Q: The target is a bacterial DUF3996 domain-containing protein: MYSGRAFPAILMLTLAGIASAQSLEVGVMVGEPTGLNGKIWLDARHAVDAGLAWSLQSQRSLHAHADWLIHDPEILADSQIPGEPSLYYGVGGRLSARDHGRDHLGVRIPLGLAWRLPGAPLAVFFELAPVVDLVPDTGLDVEGGLGLRYCFPE

The starting design is a 94-residue minibinder: SELEELVAKILKLQAKLFAATADVIIKLADEFADDDHDHHDADKDDEELDEDIEEVEKLKAELKALLAELIAEQFGAGFGGGDDDDFDDFDDDD

Here is the predicted structure of the unmutated complex.
């Protein structure tokens, strides 16, 4: 609990994370909805993502979301998939703006597979995310698709 | 190599798709913020938005096709492992 000794260790872990594990990924998701997304790794297993997307279901809508993600590469450790596959899941929020009607705010539960390709600065992901709209009215939606992110070097 | 060329195609396509998708999002955000505007400009903006959405849909289809090839290359490591009797026929293999 005493932060005096923890501060240098946190600083060193932060610097090591930036140099080795910390990475920015920016890309697109195609499906329902289609949009842009970004992901920043907080450590080897935890990340935050955010995205902006659009949908044309009943009317034009614009969605924004942010999620906190947990990755588990060990579930796929015995797979013969080259690269760095992992299962991920998380929790987040989605704000939906509509051309006509009221904006919605909901809870998003992303579930997916992320796959960092070997020898390329690319990550592929497949995601399915139930969304429970809570404001102004309750509702259920599901987002899903596949995507591609460029993985920036540190 | 053919994998490196596929990755390069995917990266170029991703840049195009990212830009086209961003344009759609920007125009949608402007329309939602601009709902008290004259109808003439709103109709013109809707046509430009529809064209941008069509561009995104075209690029989405291309991306899905290239990703399917990429996934087949990576999961198809087995076709490089023995059952590639068409491997020499598809290409001038140098």
């Amino acid at each position: 609990m005493y932060s005096g000794r923890a501060f240098p260790a946190i600083l060193m872990l932060t610097l090591a994370g930036i140099a080795s594990a910390q990475s920015l990924e920016v890309g697109v998701m195609v499906g329902e909805p289609t949009g842009l997304n970004g992901k920043i790794w907080l450590d080897a297993r935890h990340a935050v993502d955010a995205g902006l997307a659009w949908s044309l279901q009943s009317q034009r809508s614009l969605h924004a979301h942010a999620d906190w993600l947990i990755h588990d590469p060990e579930i796929l450790a015995d797979s013969q998939i080259p690269g760095e596959p992992s299962l991920y899941y998380g929790v987040g929020g989605r704000l939906s703006a509509r051309d006509h009607g009221r904006d919605h705010l909901g809870v998003r539960i992303p579930l997916g597979l992320a796959w960092r390709l070997p020898g390329a600065p690319l990550a592929v992901f497949f995601e399915l995310a139930p969304v429970v709209d809570l404001v102004p009215d309750t509702g259920l939606d599901v987002e899903g698709g596949l995507g591609l992110r460029y993985c920036f070097p540190e | 190599s053919e994998l490196e060329e596929l990755v390069a195609k995917i990266l170029k396509l991703q840049a195009k798709l990212f830009a086209a998708t961003a344009d759609v999002i920007i125009k949608l955000a402007d329309e939602f913020a601009d709902d008290d505007h004259d109808h003439h400009d709103a109709d013109k903006d809707d046509e430009e938005l529809d064209e941008d959405i069509e561009e995104v849909e075209k690029l989405k289809a291309e991306l899905k096709a290239l990703l399917a090839e990429l996934i087949a290359e990576q999961f198809g490591a087995g076709f490089g492992g023995g059952d590639d009797d068409d491997f020499d026929d598809f290409d001038d293999d140098d």

How does it sit on the target?

A: All structures and binding effects described here are computed predictions, not measurements. The binder lays two helices across a largely hydrophobic face of the target's strands. Helix 1 runs from target A120 and L122, past V28 and L36, to W54 and R60. Helix 2 returns from target R60 toward W115 and I81.

Q: That is our first baseline, and every swap is in the binder. Q74, on helix 2, rests against target W115. Is Q74F likely to strengthen binding?

A: No, it is probably neutral, so Q74 stays. Phenylalanine adds target P82 and P118 as neighbours, without evident benefit.

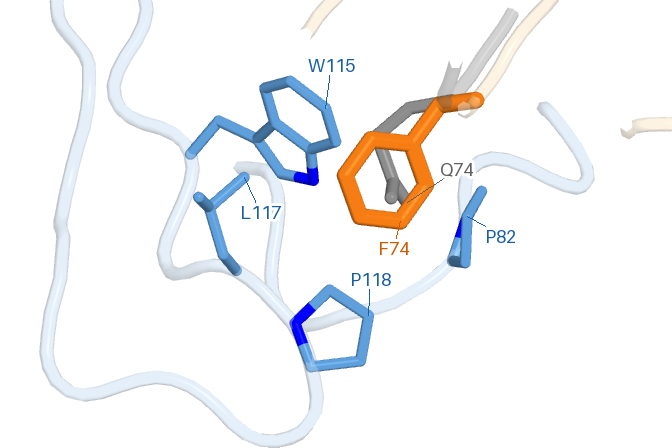
Q74F beside target P82, W115 and P118, with the old side chain gray, the new one orange and target residues blue. These views use one predicted model apiece and draw its polar contacts as dashes; a bond that most other predictions lack is treated as absent in the text.

Q: On helix 1, F18 covers target V26, G27, V28 and L36, while F32 meets target R60 to L62 and A97 to D99. Should F18M/F32Y go into affinity maturation?

A: No; it is predicted to undermine binding. The design has no reliable placement, so contacts cannot show which swap is responsible.

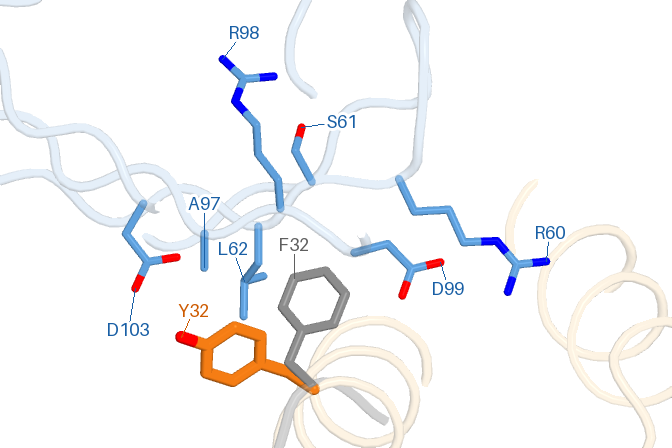
F32Y, laid onto the earlier pose, near target R60, L62 and D99.

Q: L28, on helix 1, touches target W54 and R60. Does L28M lose or gain affinity?

A: It gains predicted affinity and becomes the baseline. Methionine keeps both partners and reaches target L62, which binder I25 gives up. Its longer, flexible chain may fit this hollow better.

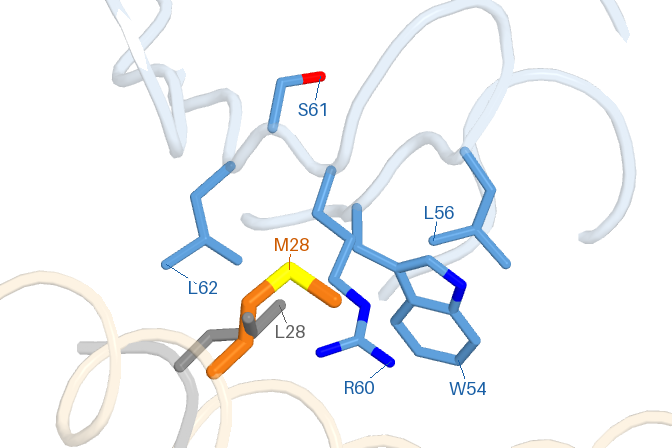
L28M among target W54, R60 and L62.

Q: A29, on helix 1, grazes target L62; on helix 2, L49 leans on target R60 and V56 on target W54. Is A29V/L49K/V56L a downgrade?

A: Yes, a large predicted downgrade, and it is dropped. No dependable pose emerges. Lysine might repel target R60, or the larger side chains might crowd the interface, but the effects cannot be separated.

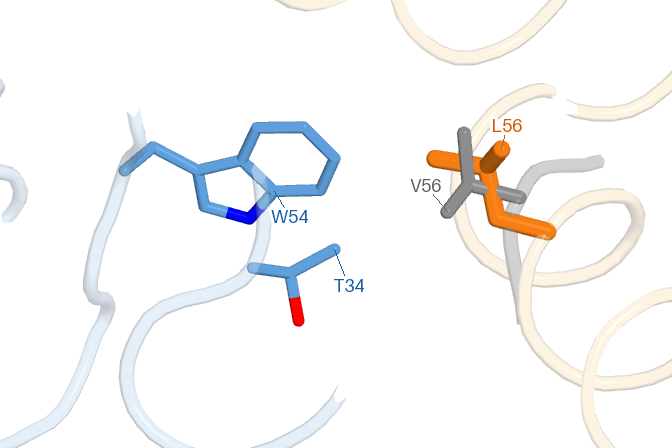
V56L, overlaid on the earlier pose, near target T34 and W54.

Q: Q14, on helix 1, lies against target L148 and hydrogen-bonds to the target backbone at V26 and L148. Is Q14L likely to strengthen binding?

A: No, it probably weakens it greatly, and Q14 stays. The design finds no convincing position. Leucine's side chain cannot make those hydrogen bonds, which this baseline may need to align the helix.

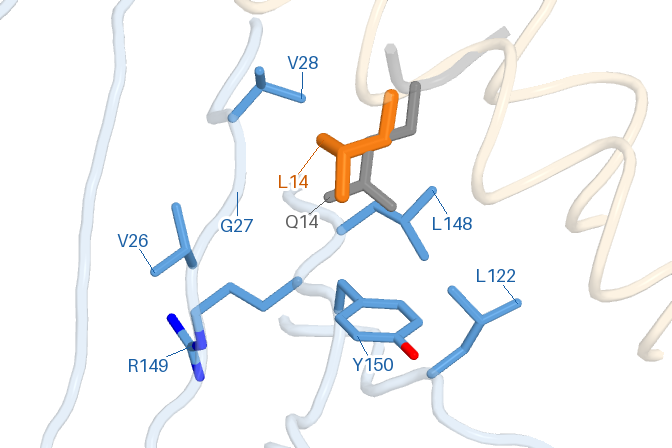
Q14L, superimposed on the earlier pose, near target V26 and L148.

Q: L70, on helix 2, contacts target L117. Should L70F go into affinity maturation?

A: It is optional; predicted binding is about the same, and L70 stays. Phenylalanine still meets target L117, while contacts gained and lost elsewhere may cancel out.

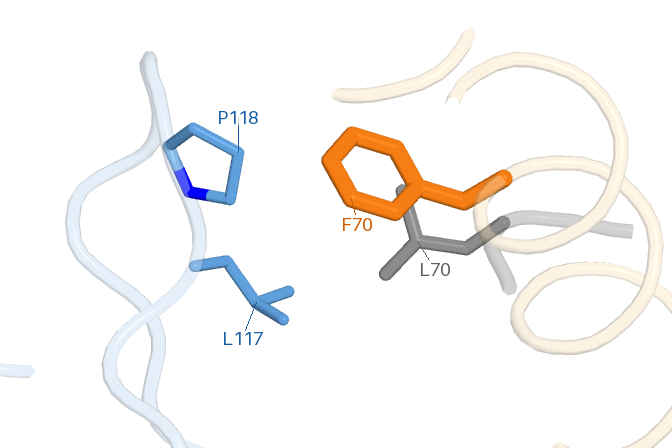
L70F beside target L117 and P118.

Q: On helix 1, L3 has no lasting target contact, and T21 sits against target G35, L36 and W54. Does L3Q/T21E lose or gain affinity?

A: It is predicted to gain, and both swaps enter the baseline. Q3 only brushes target P118, while E21 keeps threonine's partners and adds target V28 and T34. Glutamate's longer reach may help, although neither swap is tested alone.

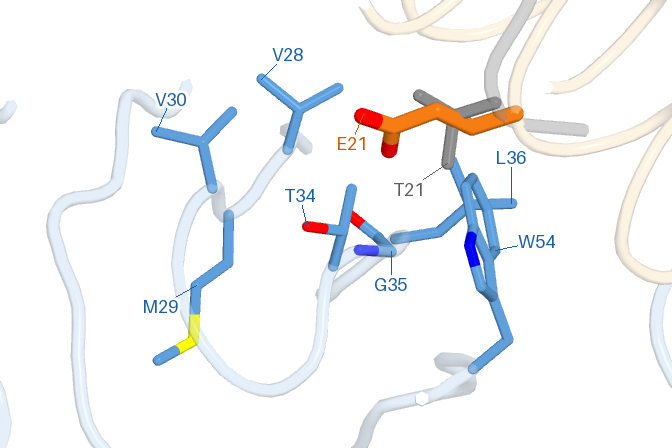
T21E among target V28, T34, G35, L36 and W54.

Q: Binder Q14 still lies against target L148, but now hydrogen-bonds only to that residue's backbone. Is Q14L a downgrade from this baseline?

A: No, it is a predicted upgrade and is kept. Leucine nestles among target V28, L148 and Y150. With the bond to target V26 already gone, trading glutamine for hydrophobic packing may cost less. Only L3Q/T21E separates this design from the earlier Q14L, so other swaps can reverse a residue's value.

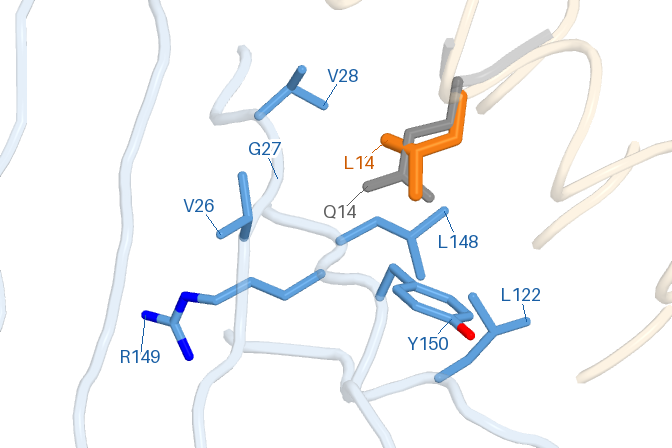
Q14L among target V28, L148 and Y150.

Q: On helix 2, I53 touches target L56, and binder V56 touches target W54. Is I53V/V56D likely to strengthen binding?

A: No, it probably weakens it severely, and the baseline stands. There is no trustworthy pose. Burying aspartate's charge against tryptophan could be costly, though shortening binder I53 may also matter.

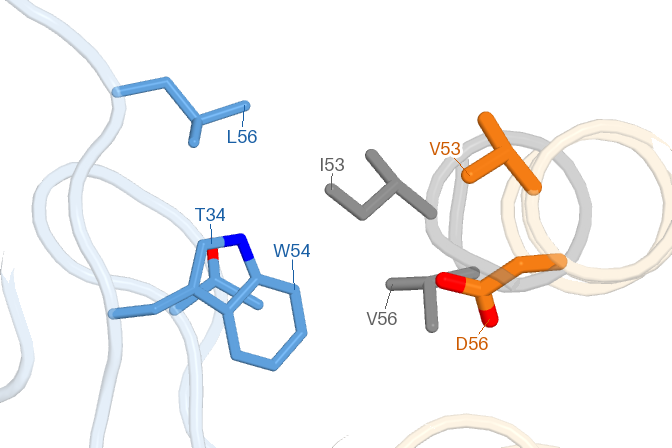
I53V/V56D, laid onto the earlier pose, near target T34, W54 and L56.

Q: Binder F32 still spans target R60 to L62 and A97 to D99. Should F32L go into affinity maturation?

A: It is optional; modelled binding hardly changes, and F32 stays. Leucine loses target R60 and R98 but holds the rest, suggesting that the ring is dispensable.

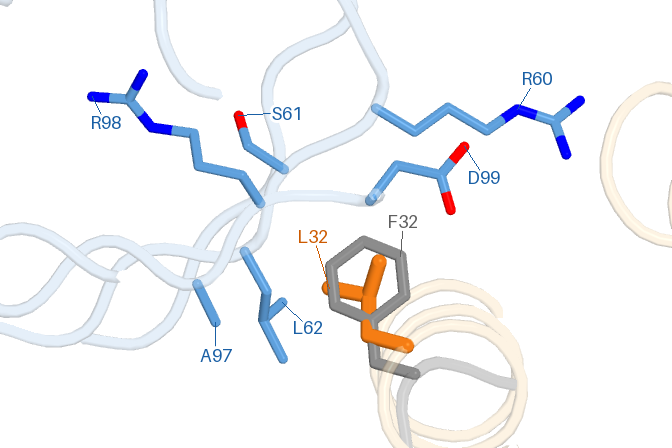
F32L beside target S61, L62, A97 and D99.

Q: Binder F18 covers target V26 to V28 and L36, while binder Q74 meets target W115 and P118. Does F18L/Q74T lose or gain affinity?

A: Neither, by prediction, so the baseline holds. L18 retains only target G27 and V28, and T74 meets target P82 and W115. Shifts elsewhere, including a hydrogen bond from binder K60 to target T34, may offset the lost packing.

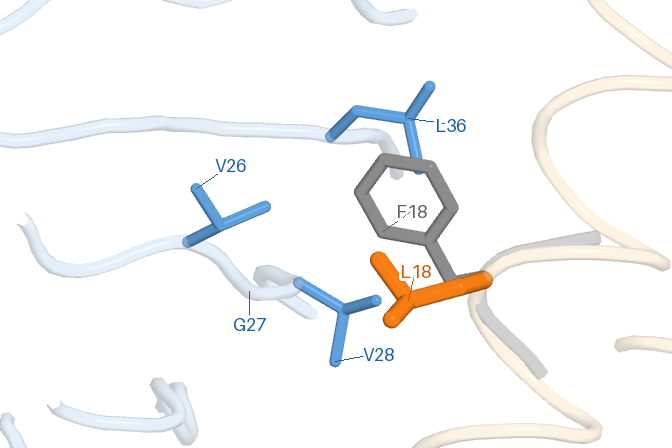
F18L near target V26, G27, V28 and L36.

Q: L63, on helix 2, now rests on target L148. Is L63K a downgrade?

A: Yes, a steep predicted downgrade, so L63 stays. The binder no longer settles into a clear position, plausibly because lysine brings a charge into a hydrophobic patch.

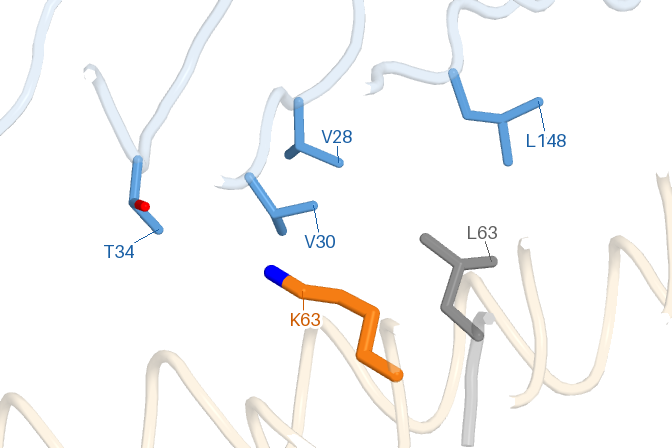
L63K near target V28, V30 and L148.

Q: Binder M28 contacts target W54, R60 and L62. On helix 2, K60 touches target V30, and F75 touches target I81 and P82. Is M28Q/K60L/F75I likely to strengthen binding?

A: No, it probably weakens it greatly, and it is set aside. Q28 keeps only target L62, L60 still meets target V30, and I75 shifts to target W115. Lost packing at binder positions 28 and 75 could explain this, but no swap is isolated.

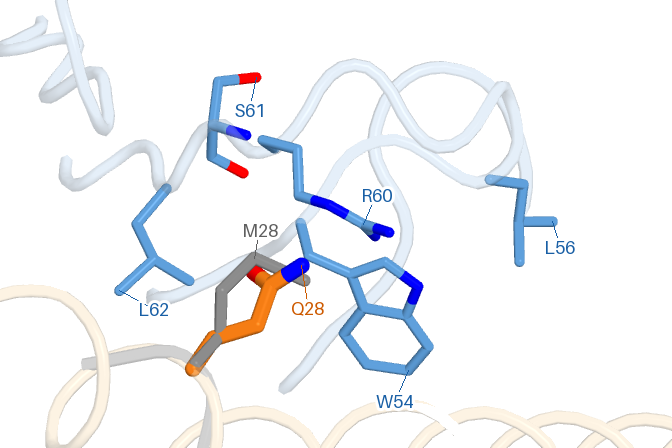
M28Q near target W54, R60 and L62.

Q: On helix 1, L11 touches target L122 and Y150, A15 has no persistent partner, and E31 forms a salt bridge with target R60. Should L11I/A15G/E31L go into affinity maturation?

A: Yes; it is predicted to boost binding and becomes the baseline. I11 meets target P121 and Y150, G15 still lacks a partner, and L31 only skims target R60. That salt bridge appears expendable, but the contacts do not explain the gain.

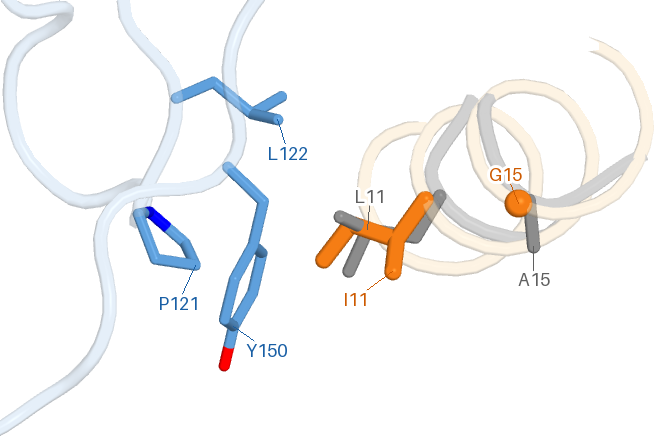
L11I/A15G near target P121, L122 and Y150.

Q: V7, on helix 1, touches target A120; binder F18 and F32 still occupy their patches around target V28 and A97. Does V7T/F18M/F32V lose or gain affinity?

A: Neither is expected, and the swaps are left out. T7 grazes target A120 to L122, M18 keeps all of phenylalanine's partners, and V32 holds target S61, A97 and R98. Added contacts from binder M28 and L31 may compensate. Tolerance of M18 casts suspicion on tyrosine in F18M/F32Y, though the baseline differs.

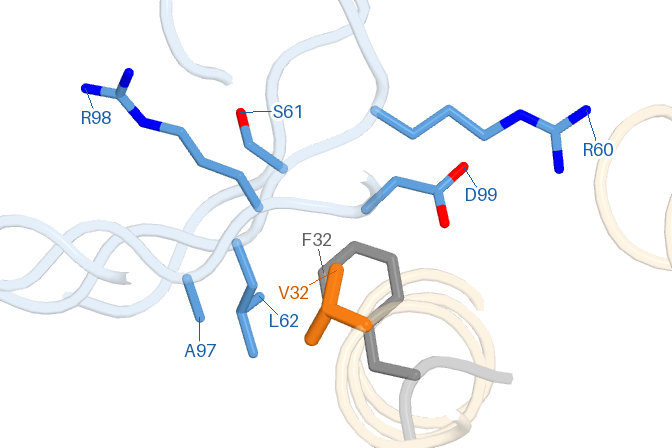
F32V beside target S61, A97 and R98.

Q: Binder E21 now lies against target V28, G35 and W54, with binder F32 still bridging the target's R60 and A97 stretches. Is E21M/F32K a downgrade?

A: No, it is essentially a lateral move in predicted binding, and the baseline stays. M21 adds target T34 and L36; K32 touches target A97 and hydrogen-bonds to the backbone of target R98. Reach may matter more than charge at position 21, though the swaps could mask each other.

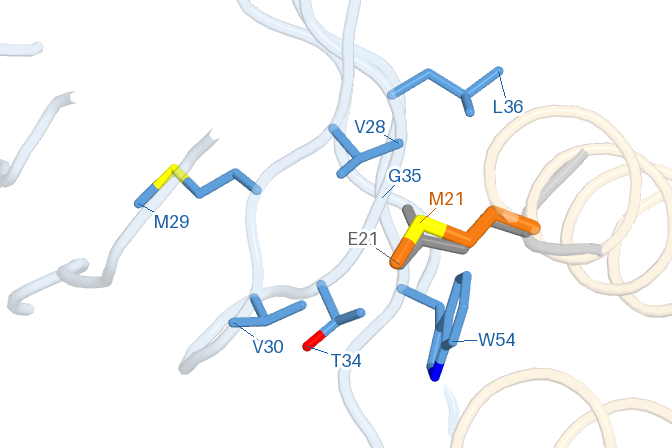
E21M among target V28, T34, G35, L36 and W54.

Q: Binder I53 now makes only glancing contact with target L56. Is I53E likely to strengthen binding?

A: No, it probably weakens it sharply, and I53 stays. No reliable pose remains, which so light a contact hardly explains. Glutamate might disturb packing between the binder's helices or sit poorly beside the target's leucine.

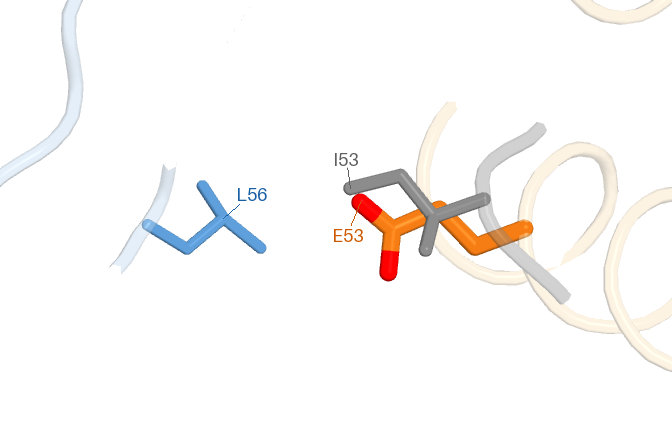
I53E, overlaid on the earlier pose, near target L56.

Q: Binder F18 still lies over target V26, G27, V28 and L36. Should F18I go into affinity maturation?

A: It is optional; computed binding is much the same, and F18 stays. Isoleucine keeps only target G27 and L36, suggesting that partial hydrophobic cover is enough here.

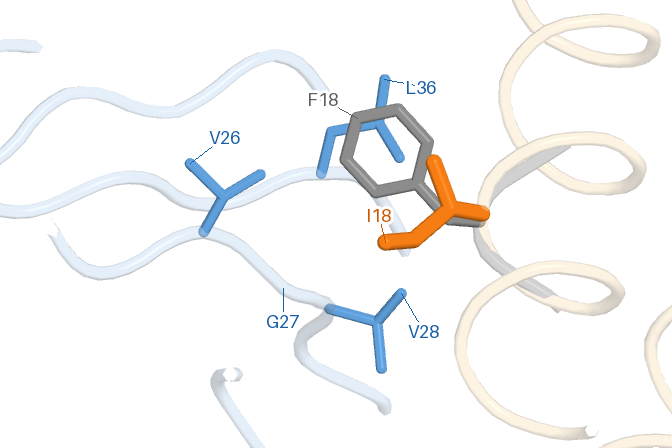
F18I near target V26, G27, V28 and L36.

Q: Which design comes out best overall?

A: The one carrying L3Q/L11I/Q14L/A15G/T21E/L28M/E31L, which is predicted to bind far better than the start: SEQEELVAKIIKLLGKLFAAEADVIIKMADLFADDDHDHHDADKDDEELDEDIEEVEKLKAELKALLAELIAEQFGAGFGGGDDDDFDDFDDDD

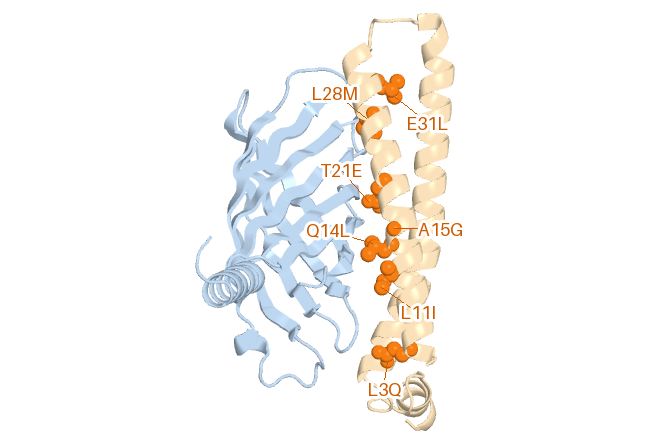
The whole final complex, with the target pale blue, the binder pale orange and side chains that differ from the start as orange spheres.

Q: What does this target want from a binder?

A: The predictions favor broad hydrophobic cover of its strands. Binder V24, I25, M28 and V56 gather around target W54, with methionine preferred to leucine at 28. Binder L14, L63 and L67 cover target L148, and binder I11 meets target Y150. Leucine at 14 is favored only once L3Q/T21E is present; before that, hydrogen-bonding glutamine does far better.

Binder position 21 appears to suit a long side chain, glutamate or methionine. Position 18 accepts several hydrophobic residues, and 32 accepts leucine or, alongside other swaps, valine or lysine. Aromatic rings at 70 or 74 bring no clear benefit. Target R60 keeps a salt bridge with binder D46, while the one from binder E31 seems unnecessary.

Above all, the predictions favor keeping new charges off the hydrophobic face of helix 2. I53E and L63K each cause a large predicted loss alone, as do the combinations containing L49K or V56D. They also argue against F18M/F32Y and M28Q/K60L/F75I, and for judging every swap in the design that will carry it.